Side-chain recognition between an antibody Fv and a lipoyl-binding domain

The target is the lipoyl-binding domain of probable glycine cleavage system H protein 1 from Sulfolobus acidocaldarius. Its site combines an exposed β-strand, a helix bearing tyrosine, leucine and lysine side chains, and the neighbouring loops.

Target sequence: IATVGITDYAQKKLKDIVGIELPQVGREVTIGEQVAVVESVKAAADIFSPLSGSVLEVNKELQSSPETINKDPYGRGWIFKLK

Starting Fv: VH: QVQLVQSGAEVKKPGASVKVSCKGSGYTFTDHAIHWVRQAPGQRLEWIGEIDPRNGVAYYNQKFKGRVTLTVDISASTAYMELSSLRSEDTAVYYCARRIVLPNYLEYLDVWGQGTLVTVSS VL: DVVMTQSPLSLPVTPGEPASISCRSSQSLVISDGDSYLNWYLQKPGQSPQLLIYGASNRASGVPDRFSGSGSGTDFTLKISRVEAEDVGVYYCMQVFDLPYTFGQGTKVEIK

This is the structural model for those sequences.
Amino acid sequence: IATVGITDYAQKKLKDIVGIELPQVGREVTIGEQVAVVESVKAAADIFSPLSGSVLEVNKELQSSPETINKDPYGRGWIFKLK
Amino acid sequence: QVQLVQSGAEVKKPGASVKVSCKGSGYTFTDHAIHWVRQAPGQRLEWIGEIDPRNGVAYYNQKFKGRVTLTVDISASTAYMELSSLRSEDTAVYYCARRIVLPNYLEYLDVWGQGTLVTVSS
Amino acid sequence: DVVMTQSPLSLPVTPGEPASISCRSSQSLVISDGDSYLNWYLQKPGQSPQLLIYGASNRASGVPDRFSGSGSGTDFTLKISRVEAEDVGVYYCMQVFDLPYTFGQGTKVEIK
């Protein structure tokens, strides 16, 4: 099981994150496939899957509190989990 | 020797799409992001976006959001930029460039591709 | 967006003489570490841009020492101590502080 998010570098580069598009649980993805979109005030970022697998879980907190990615990118700011 | 080689010139009609490739050699492709920059005739350089094959993130200039897609094929050491819904003002030379990033997150573009002329005319 | 303004836009020079190019940003490009997030590129006629200076003052590998960069905050300068014929082209400053990254208008250096 892999937990996927963005790095501290990436969240600093985007600055204030205001939205996110999460994948559906159960979606089959391949390595390098676009899985999520993170939006800041001035920029957008496509998040690609680092591995092939199935989406097991998504961090629903990010739909109402996407700034959690800025605050804790390696902890509470995780985006999705893969098998 | 580090090198970025881009696909050849394209002529397109308004409303079409174009996909430009950028093949890296002489380095570990996944160690460095690829930036895309364009230059319309007589105009300044304009940043389009970048894609980082290691951390799986592509960033876009909001001016191009919805029309530009950046992708990579790691097995081919190749980055791609696709621009859709082309207009005459998209006529430009499109460059790819390799990013170096320092510990303080300062970025610079140390190696550039040769450029790909995309002409959009009716 | 951060607006980058270069002056002059055209700079005819006599070979052997110095040249100075100004770049001004609409906001400070410095954070608490003191480094400036400003780079300089040269685009020679018919060529791709090439890196000259990164972080306002650091010469890239292989760049002759007649090129120097200075400045901090919002005001930056590129100097060529003795212009050579191979230095003709358009010089661009680029801020890498805030997305979207932006370039100045360019300064065309040419031999008069």
């Amino acid at each position: 099981i892999a937990t996927v998010g963005i790095t501290d570098y990436a969240q600093k580069k985007l600055k204030d994150i205001v939205g996110i598009e999460l994948p559906q649980v159960g979606r089959e993805v391949t390595i390098g496939e676009q899985v999520a979109v993170v939006e800041s005030v001035k920029a957008a970022a496509d998040i690609f899957s680092p591995l092939s697998g199935s989406v097991l879980e998504v961090n629903k907190e990010l739909q109402s509190s996407p700034e959690t990615i800025n605050k804790d990118p390696y902890g509470r700011g995780w985006i999705f989990k893969l098998k | 020797q580090v090198q970025l080689v881009q696909s050849g010139a394209e002529v397109k009609k308004p409303g079409a799409s174009v996909k430009v490739s950028c093949k890296g050699s002489g380095y570990t492709f996944t160690d460095h992001a690829i930036h895309w920059v364009r230059q319309a005739p007589g105009q300044r350089l304009e940043w389009i976006g970048e894609i980082d094959p290691r951390n799986g993130v592509a960033y876009y200039n909001q001016k191009f959001k919805g029309r530009v897609t950046l992708t990579v094929d790691i097995s081919a050491s190749t980055a791609y930029m696709e621009l859709s819904s082309l207009r005459s003002e998209d006529t430009a030379v499109y460059y790819c460039a390799r990013r170096i990033v320092l510990p303080n997150y300062l970025e610079y573009l140390d190696v550039w591709g040769q450029g790909t002329l995309v002409t959009v005319s009716s | 967006d951060v607006v980058m303004t270069q002056s002059p836009l055209s700079l005819p020079v006599t070979p052997g003489e110095p040249a100075s190019i100004s770049c001004r940003s609409s906001q400070s490009l410095v954070i608490s570490d003191g480094d400036s997030y400003l780079n300089w590129y040269l685009q020679k006629p018919g060529q791709s841009p090439q890196l000259l200076i990164y972080g306002a003052s650091n010469r890239a590998s292989g760049v002759p020492d007649r090129f120097s960069g200075s400045g901090s905050g919002t005001d930056f300068t590129l100097k060529i101590s003795r212009v050579e014929a191979e230095d003709v082209g358009v010089y661009y400053c680029m801020q890498v502080f805030d997305l979207p990254y932006t370039f100045g208008q360019g300064t065309k250096v040419e031999i008069k």

Antibody residues carry the prefix H: or L: for the heavy or light chain, and target residues have none. Numbering is sequential along each chain. All structures and outcomes here come from computation, and none from measurement.

In the starting design, H:G56, H:A58 and H:Y60 form backbone hydrogen bonds with F48, D46 and A44 of the strand. At the helix, H:E50 and H:E107 form salt bridges with K13, while CDR-H3 gathers around Y9. Each step is compared with the working design, the best variant up to that point.

1. H:R99L with H:V101Y gives a far poorer predicted binder. In the working design, H:R99 hydrogen-bonds to Y9 near the like-charged K13, and H:V101 rests against Y9. The variant cannot be placed reliably on the target. Tyrosine may be too bulky for the valine's space, but the two effects cannot be separated.

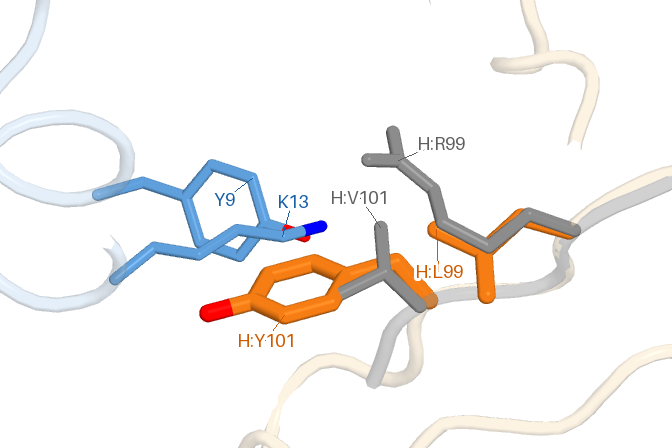
H:V101Y and H:R99L are overlaid on the earlier pose, with old side chains in gray, new ones in orange, and target residues Y9 and K13 in blue. Throughout, dashed lines are the polar contacts of just the one model drawn; the text counts only contacts that most of the models share.

2. H:R99K and L:D98R together are predicted to weaken binding greatly. No dependable complex emerges. The heavy-chain substitution conserves charge, whereas the light-chain one replaces an aspartate salt-bridged to K15 and K42 with a cation. Repulsion from those lysines is a plausible contributor.

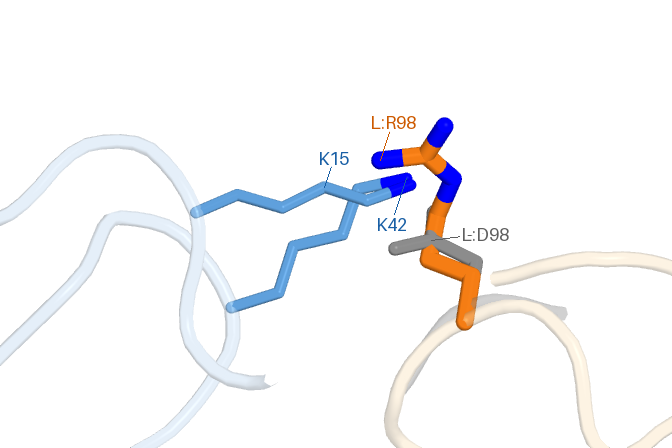
L:D98R is overlaid on the earlier pose beside K15 and K42.

3. With H:V57I and H:Y105M, predicted affinity is much higher. The valine touches I47, and isoleucine, one carbon larger, also reaches A45, probably burying more of the strand's nonpolar surface. Methionine keeps the tyrosine's contacts with Y9 and K12 and adds K13, while H:Q62 gains a hydrogen bond to the A44 backbone. This step alone cannot divide the credit, and both substitutions enter the working design.

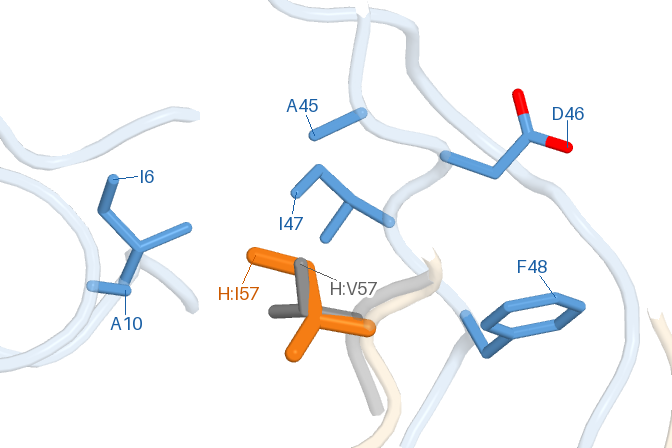
H:V57I is shown among I6, A10 and residues A45 to F48.

4. The combination of H:A58K and H:Y59E is predicted to be strongly deleterious. H:A58 pairs with the D46 backbone and lies against F48, and H:Y59 contacts K13 and L14. The variant has no trustworthy pose, perhaps because two charged groups would have to shed water to occupy these packing positions.

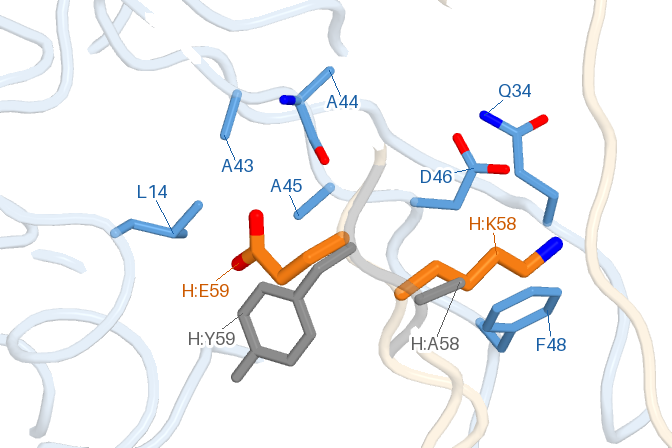
H:Y59E and H:A58K are superposed on the earlier pose near L14, A45, D46 and F48.

5. H:Y59V yields a better predicted binder and is carried forward. Valine gives up the ring's contact with K13 but retains L14. Nearby, L:D98 shifts its packing from K15 to K42 and forms a salt bridge there, and L:Y101 meets K13. The H:Q62 bond to A44 and the L:L99 contact with A43 are lost. A compact hydrophobe seems sufficient beside L14 and may let its neighbours settle more favourably.

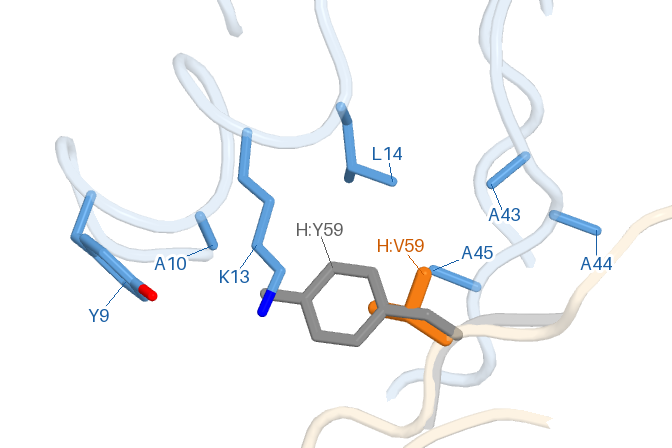
H:Y59V is shown with A10, K13, L14 and residues A43 to A45.

6. L:I31D is predicted to be neutral, and the working design stays as it is. Neither side chain at this CDR-L1 position makes a persistent contact with the target, which probably explains why a new charge matters so little.

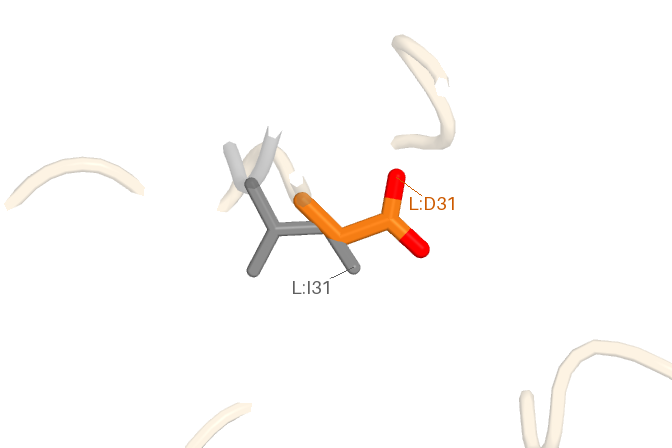
L:I31D is shown with no target residue close enough to draw.

7. Predicted affinity is much lower with H:V59L and H:E107D. Leucine keeps L14 and adds A45. Aspartate retains the bonds to Y9 and K13 and also presses against Y9. Among other shifts, however, H:E50 trades its K13 salt bridge for a hydrogen bond to Y9, and H:I57 moves from A45 to I6. The shorter acid or the differently branched hydrophobe may disturb the fit around K13.

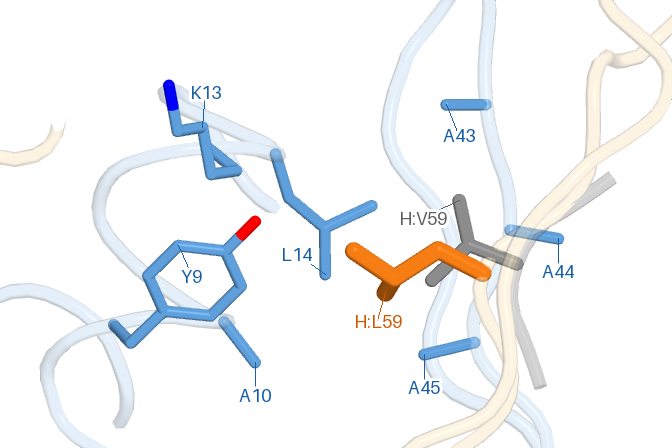
H:V59L is shown with Y9, K13, L14 and A45.

8. Introducing H:R99Y and H:M105F makes a far poorer predicted binder. Beforehand, H:R99 lies near K13 and H:M105 covers Y9 and K12. Two added rings might crowd CDR-H3 against the helix, but the variant's placement is too uncertain to show this.

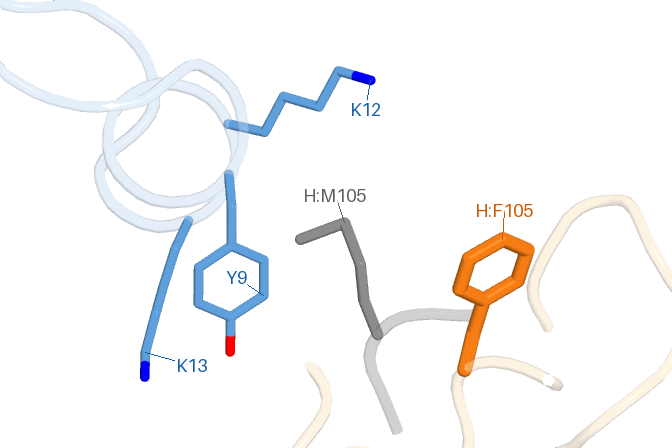
H:M105F is overlaid on the earlier pose with Y9, K12 and K13.

9. H:E107D paired with L:Y101F is predicted to weaken binding sharply. The acid still bonds to Y9 and K13, the ring still touches K13, and H:I57 exchanges A45 for I6, so the contacts do not explain the size of the loss. H:E107D is shared with step 7, suggesting that the reach of glutamate matters, although neither step isolates it.

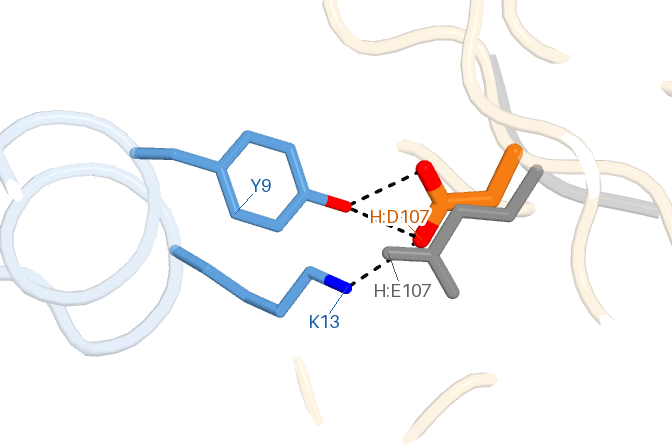
H:E107D is shown beside Y9 and K13.

10. For H:V59I with L:D98Q, predicted affinity is far lower. H:V59 touches L14 and L:D98 pairs with K15 and K42 in the working design, while the variant finds no reliable binding mode. Glutamine cannot form those salt bridges, and, as in step 2, losing the acid may be costly.

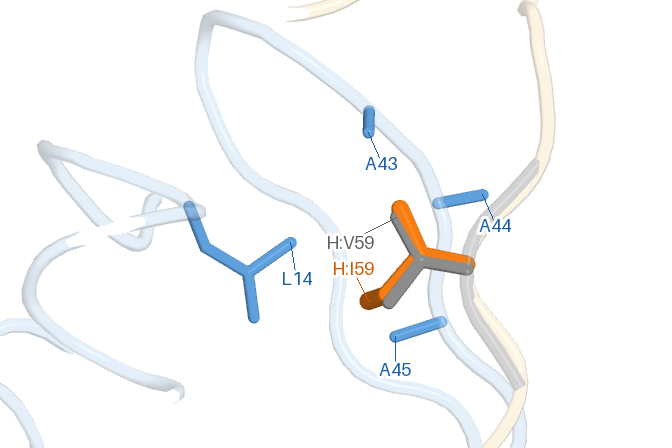
H:V59I is superposed on the earlier pose near L14, A43, A44 and A45.

11. H:V59I with L:L99I is predicted to be beneficial, and both join the working design. H:I59 keeps the L14 contact, and L:I99 touches K42 as well as K13. H:E50 gains packing against K13, while the contacts of H:Q62 with A43 and L:Y101 with K13 lapse, as does the packing of L:D98 against K42. Better shape matching could come from either isoleucine. Since H:I59 is acceptable here, L:D98Q becomes the likelier cause of the loss in step 10.

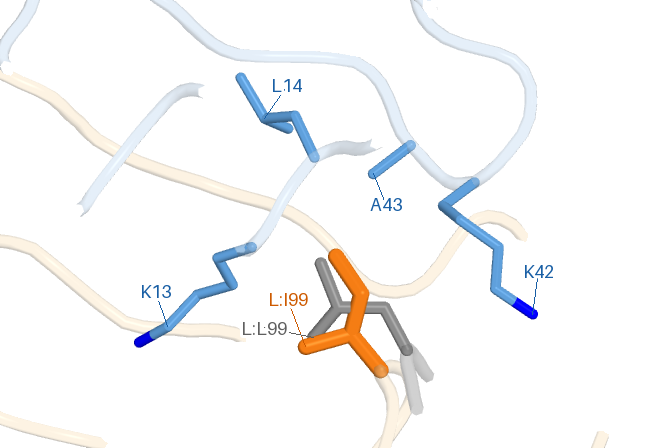
L:L99I is shown among K13, L14, K42 and A43.

12. The reversion H:M105Y leaves predicted affinity about the same, so methionine stays. Tyrosine covers Y9 and K12 as methionine does, and adds a hydrogen bond to D8 without evident benefit. This equivalence points to H:V57I as the main source of the gain in step 3, though the background has since changed.

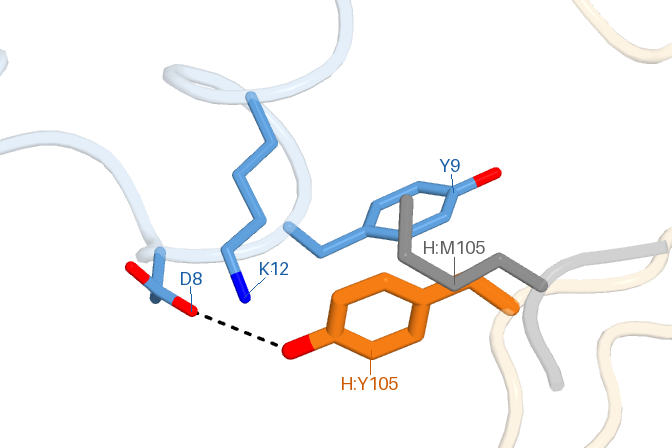
H:M105Y is shown with D8, Y9 and K12.

13. On its own, H:A58I is predicted to be strongly deleterious. Isoleucine preserves the backbone bond to D46 and the contact with F48, and adds packing against D46, while H:I59 reaches K13. However, H:Y60 loses its backbone hydrogen bond to A44. The extra bulk probably prises the paired strands apart at that point.

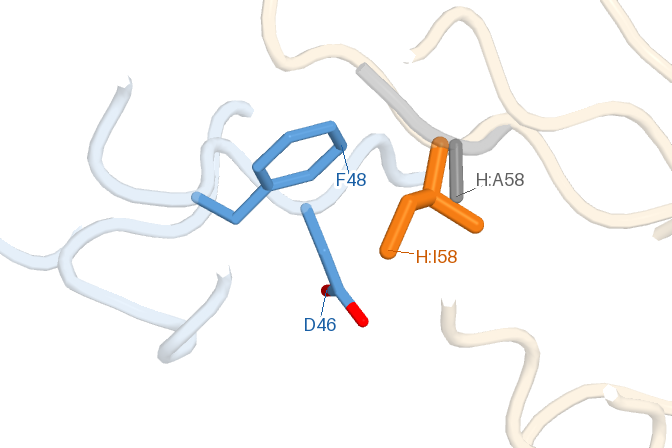
H:A58I is shown against D46 and F48.

14. H:I57K produces a much poorer predicted binder. The isoleucine sits in a nonpolar patch formed by I6, A45 and I47, and with lysine no convincing complex is modelled. The likely penalty is the burial of a charge among side chains that cannot compensate for it.

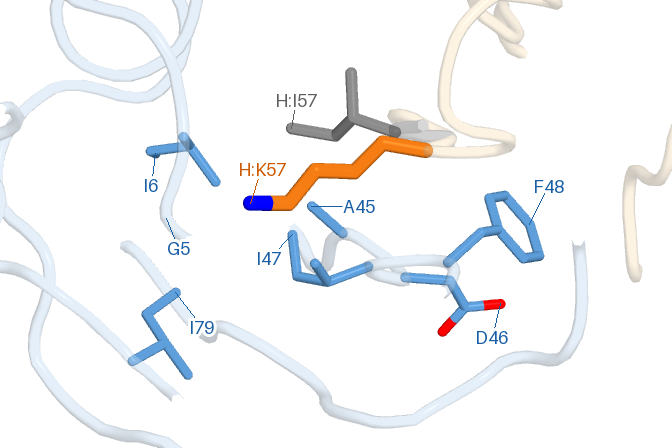
H:I57K is overlaid on the earlier pose near I6, A45, I47 and I79.

15. Together, H:N55S and H:A58H are predicted to weaken binding greatly. The original residues touch T7 and F48, respectively, and the new contacts cannot be assigned with confidence. Histidine may obstruct strand pairing, in keeping with step 13, though the serine could also contribute.

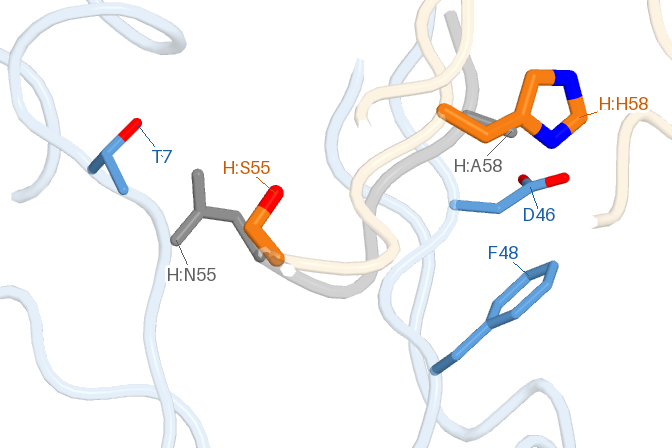
H:A58H and H:N55S are shown with T7, D46 and F48.

16. H:R99V is neutral for predicted binding and is not adopted. Arginine lies against Y9 and hydrogen-bonds to it, whereas valine makes no lasting contact. Removing a positive charge near K13 may offset that loss. The absence of arginine is therefore unlikely by itself to explain steps 1, 2 and 8.

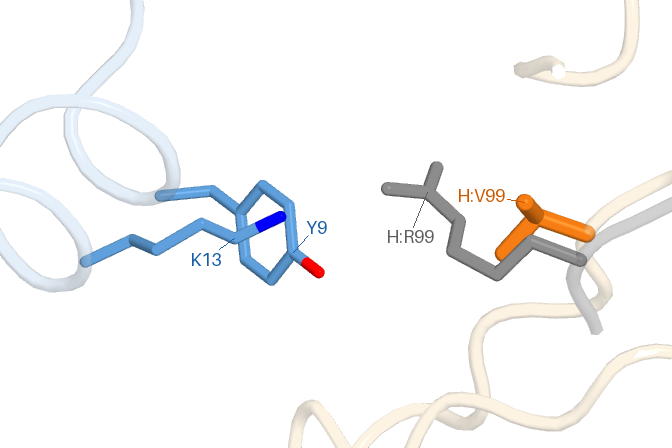
H:R99V is shown near Y9 and K13.

17. Predicted affinity is lower with H:N55S and H:M105Q. Serine only grazes T7, and glutamine keeps Y9 but releases K12. Elsewhere, H:I57 loses A45, while H:T71 meets F48 and the L:I99 backbone bonds to K42. Thinner packing at either substituted position could account for the decline.

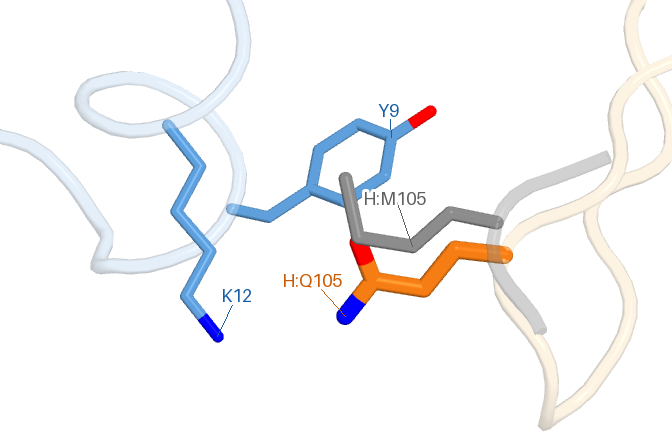
H:M105Q is shown beside Y9 and K12.

18. H:I57W combined with H:E107T is a far poorer predicted binder, with no well-defined pose. Tryptophan may overfill the patch of I6, A45 and I47, and threonine lacks the length and charge with which glutamate engages Y9 and K13. Either change could be responsible.

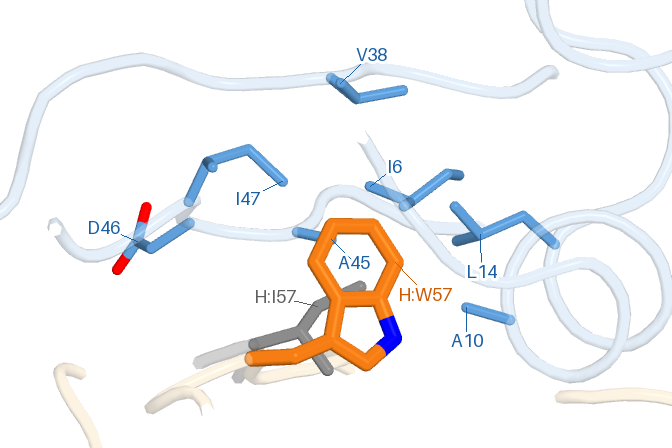
H:I57W is shown among I6, A10, L14, V38, A45 and I47.

The best design overall comes from step 11. It differs from the start by H:V57I, H:Y59I, H:Y105M and L:L99I, has a confidently modelled interface, and is a far better predicted binder.

Final Fv: VH: QVQLVQSGAEVKKPGASVKVSCKGSGYTFTDHAIHWVRQAPGQRLEWIGEIDPRNGIAIYNQKFKGRVTLTVDISASTAYMELSSLRSEDTAVYYCARRIVLPNMLEYLDVWGQGTLVTVSS VL: DVVMTQSPLSLPVTPGEPASISCRSSQSLVISDGDSYLNWYLQKPGQSPQLLIYGASNRASGVPDRFSGSGSGTDFTLKISRVEAEDVGVYYCMQVFDIPYTFGQGTKVEIK

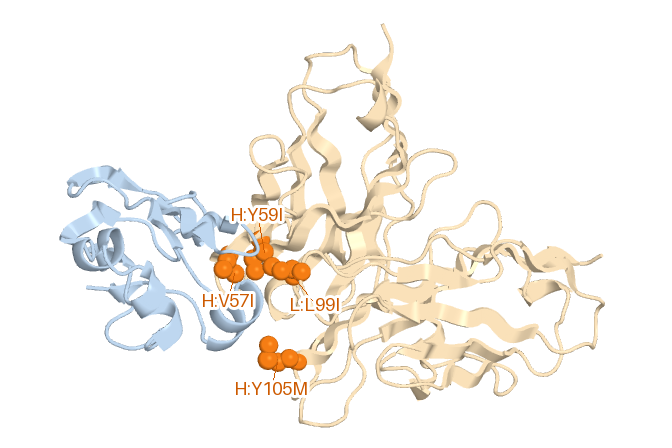
The whole final complex is shown with the target in pale blue, the binder in pale orange, and side chains that differ from the start as orange spheres.

Along the target's strand, the predictions favour intact backbone pairing through H:G56, H:A58 and H:Y60, with a small side chain at H:58. On either side they favour medium-sized, β-branched hydrophobes: isoleucine at H:57 against I6, A45 and I47, and isoleucine or valine at H:59 against L14. Variants that introduce charge or excess bulk into this stretch fare poorly.

Around the lysines, the favoured designs keep glutamate at H:50 and H:107 for K13 and aspartate at L:98 for K42, with an aliphatic residue at L:99. Shortening or removing the acid at H:107, or neutralising or reversing the one at L:98, is best avoided, although that evidence comes from paired substitutions and H:50 is never varied. Methionine and tyrosine serve about equally at H:105 over Y9 and K12, while H:99 accepts valine and L:31 accepts aspartate. Throughout, an added contact does not ensure higher predicted affinity, particularly when it comes at the expense of strand pairing or a salt bridge to K13.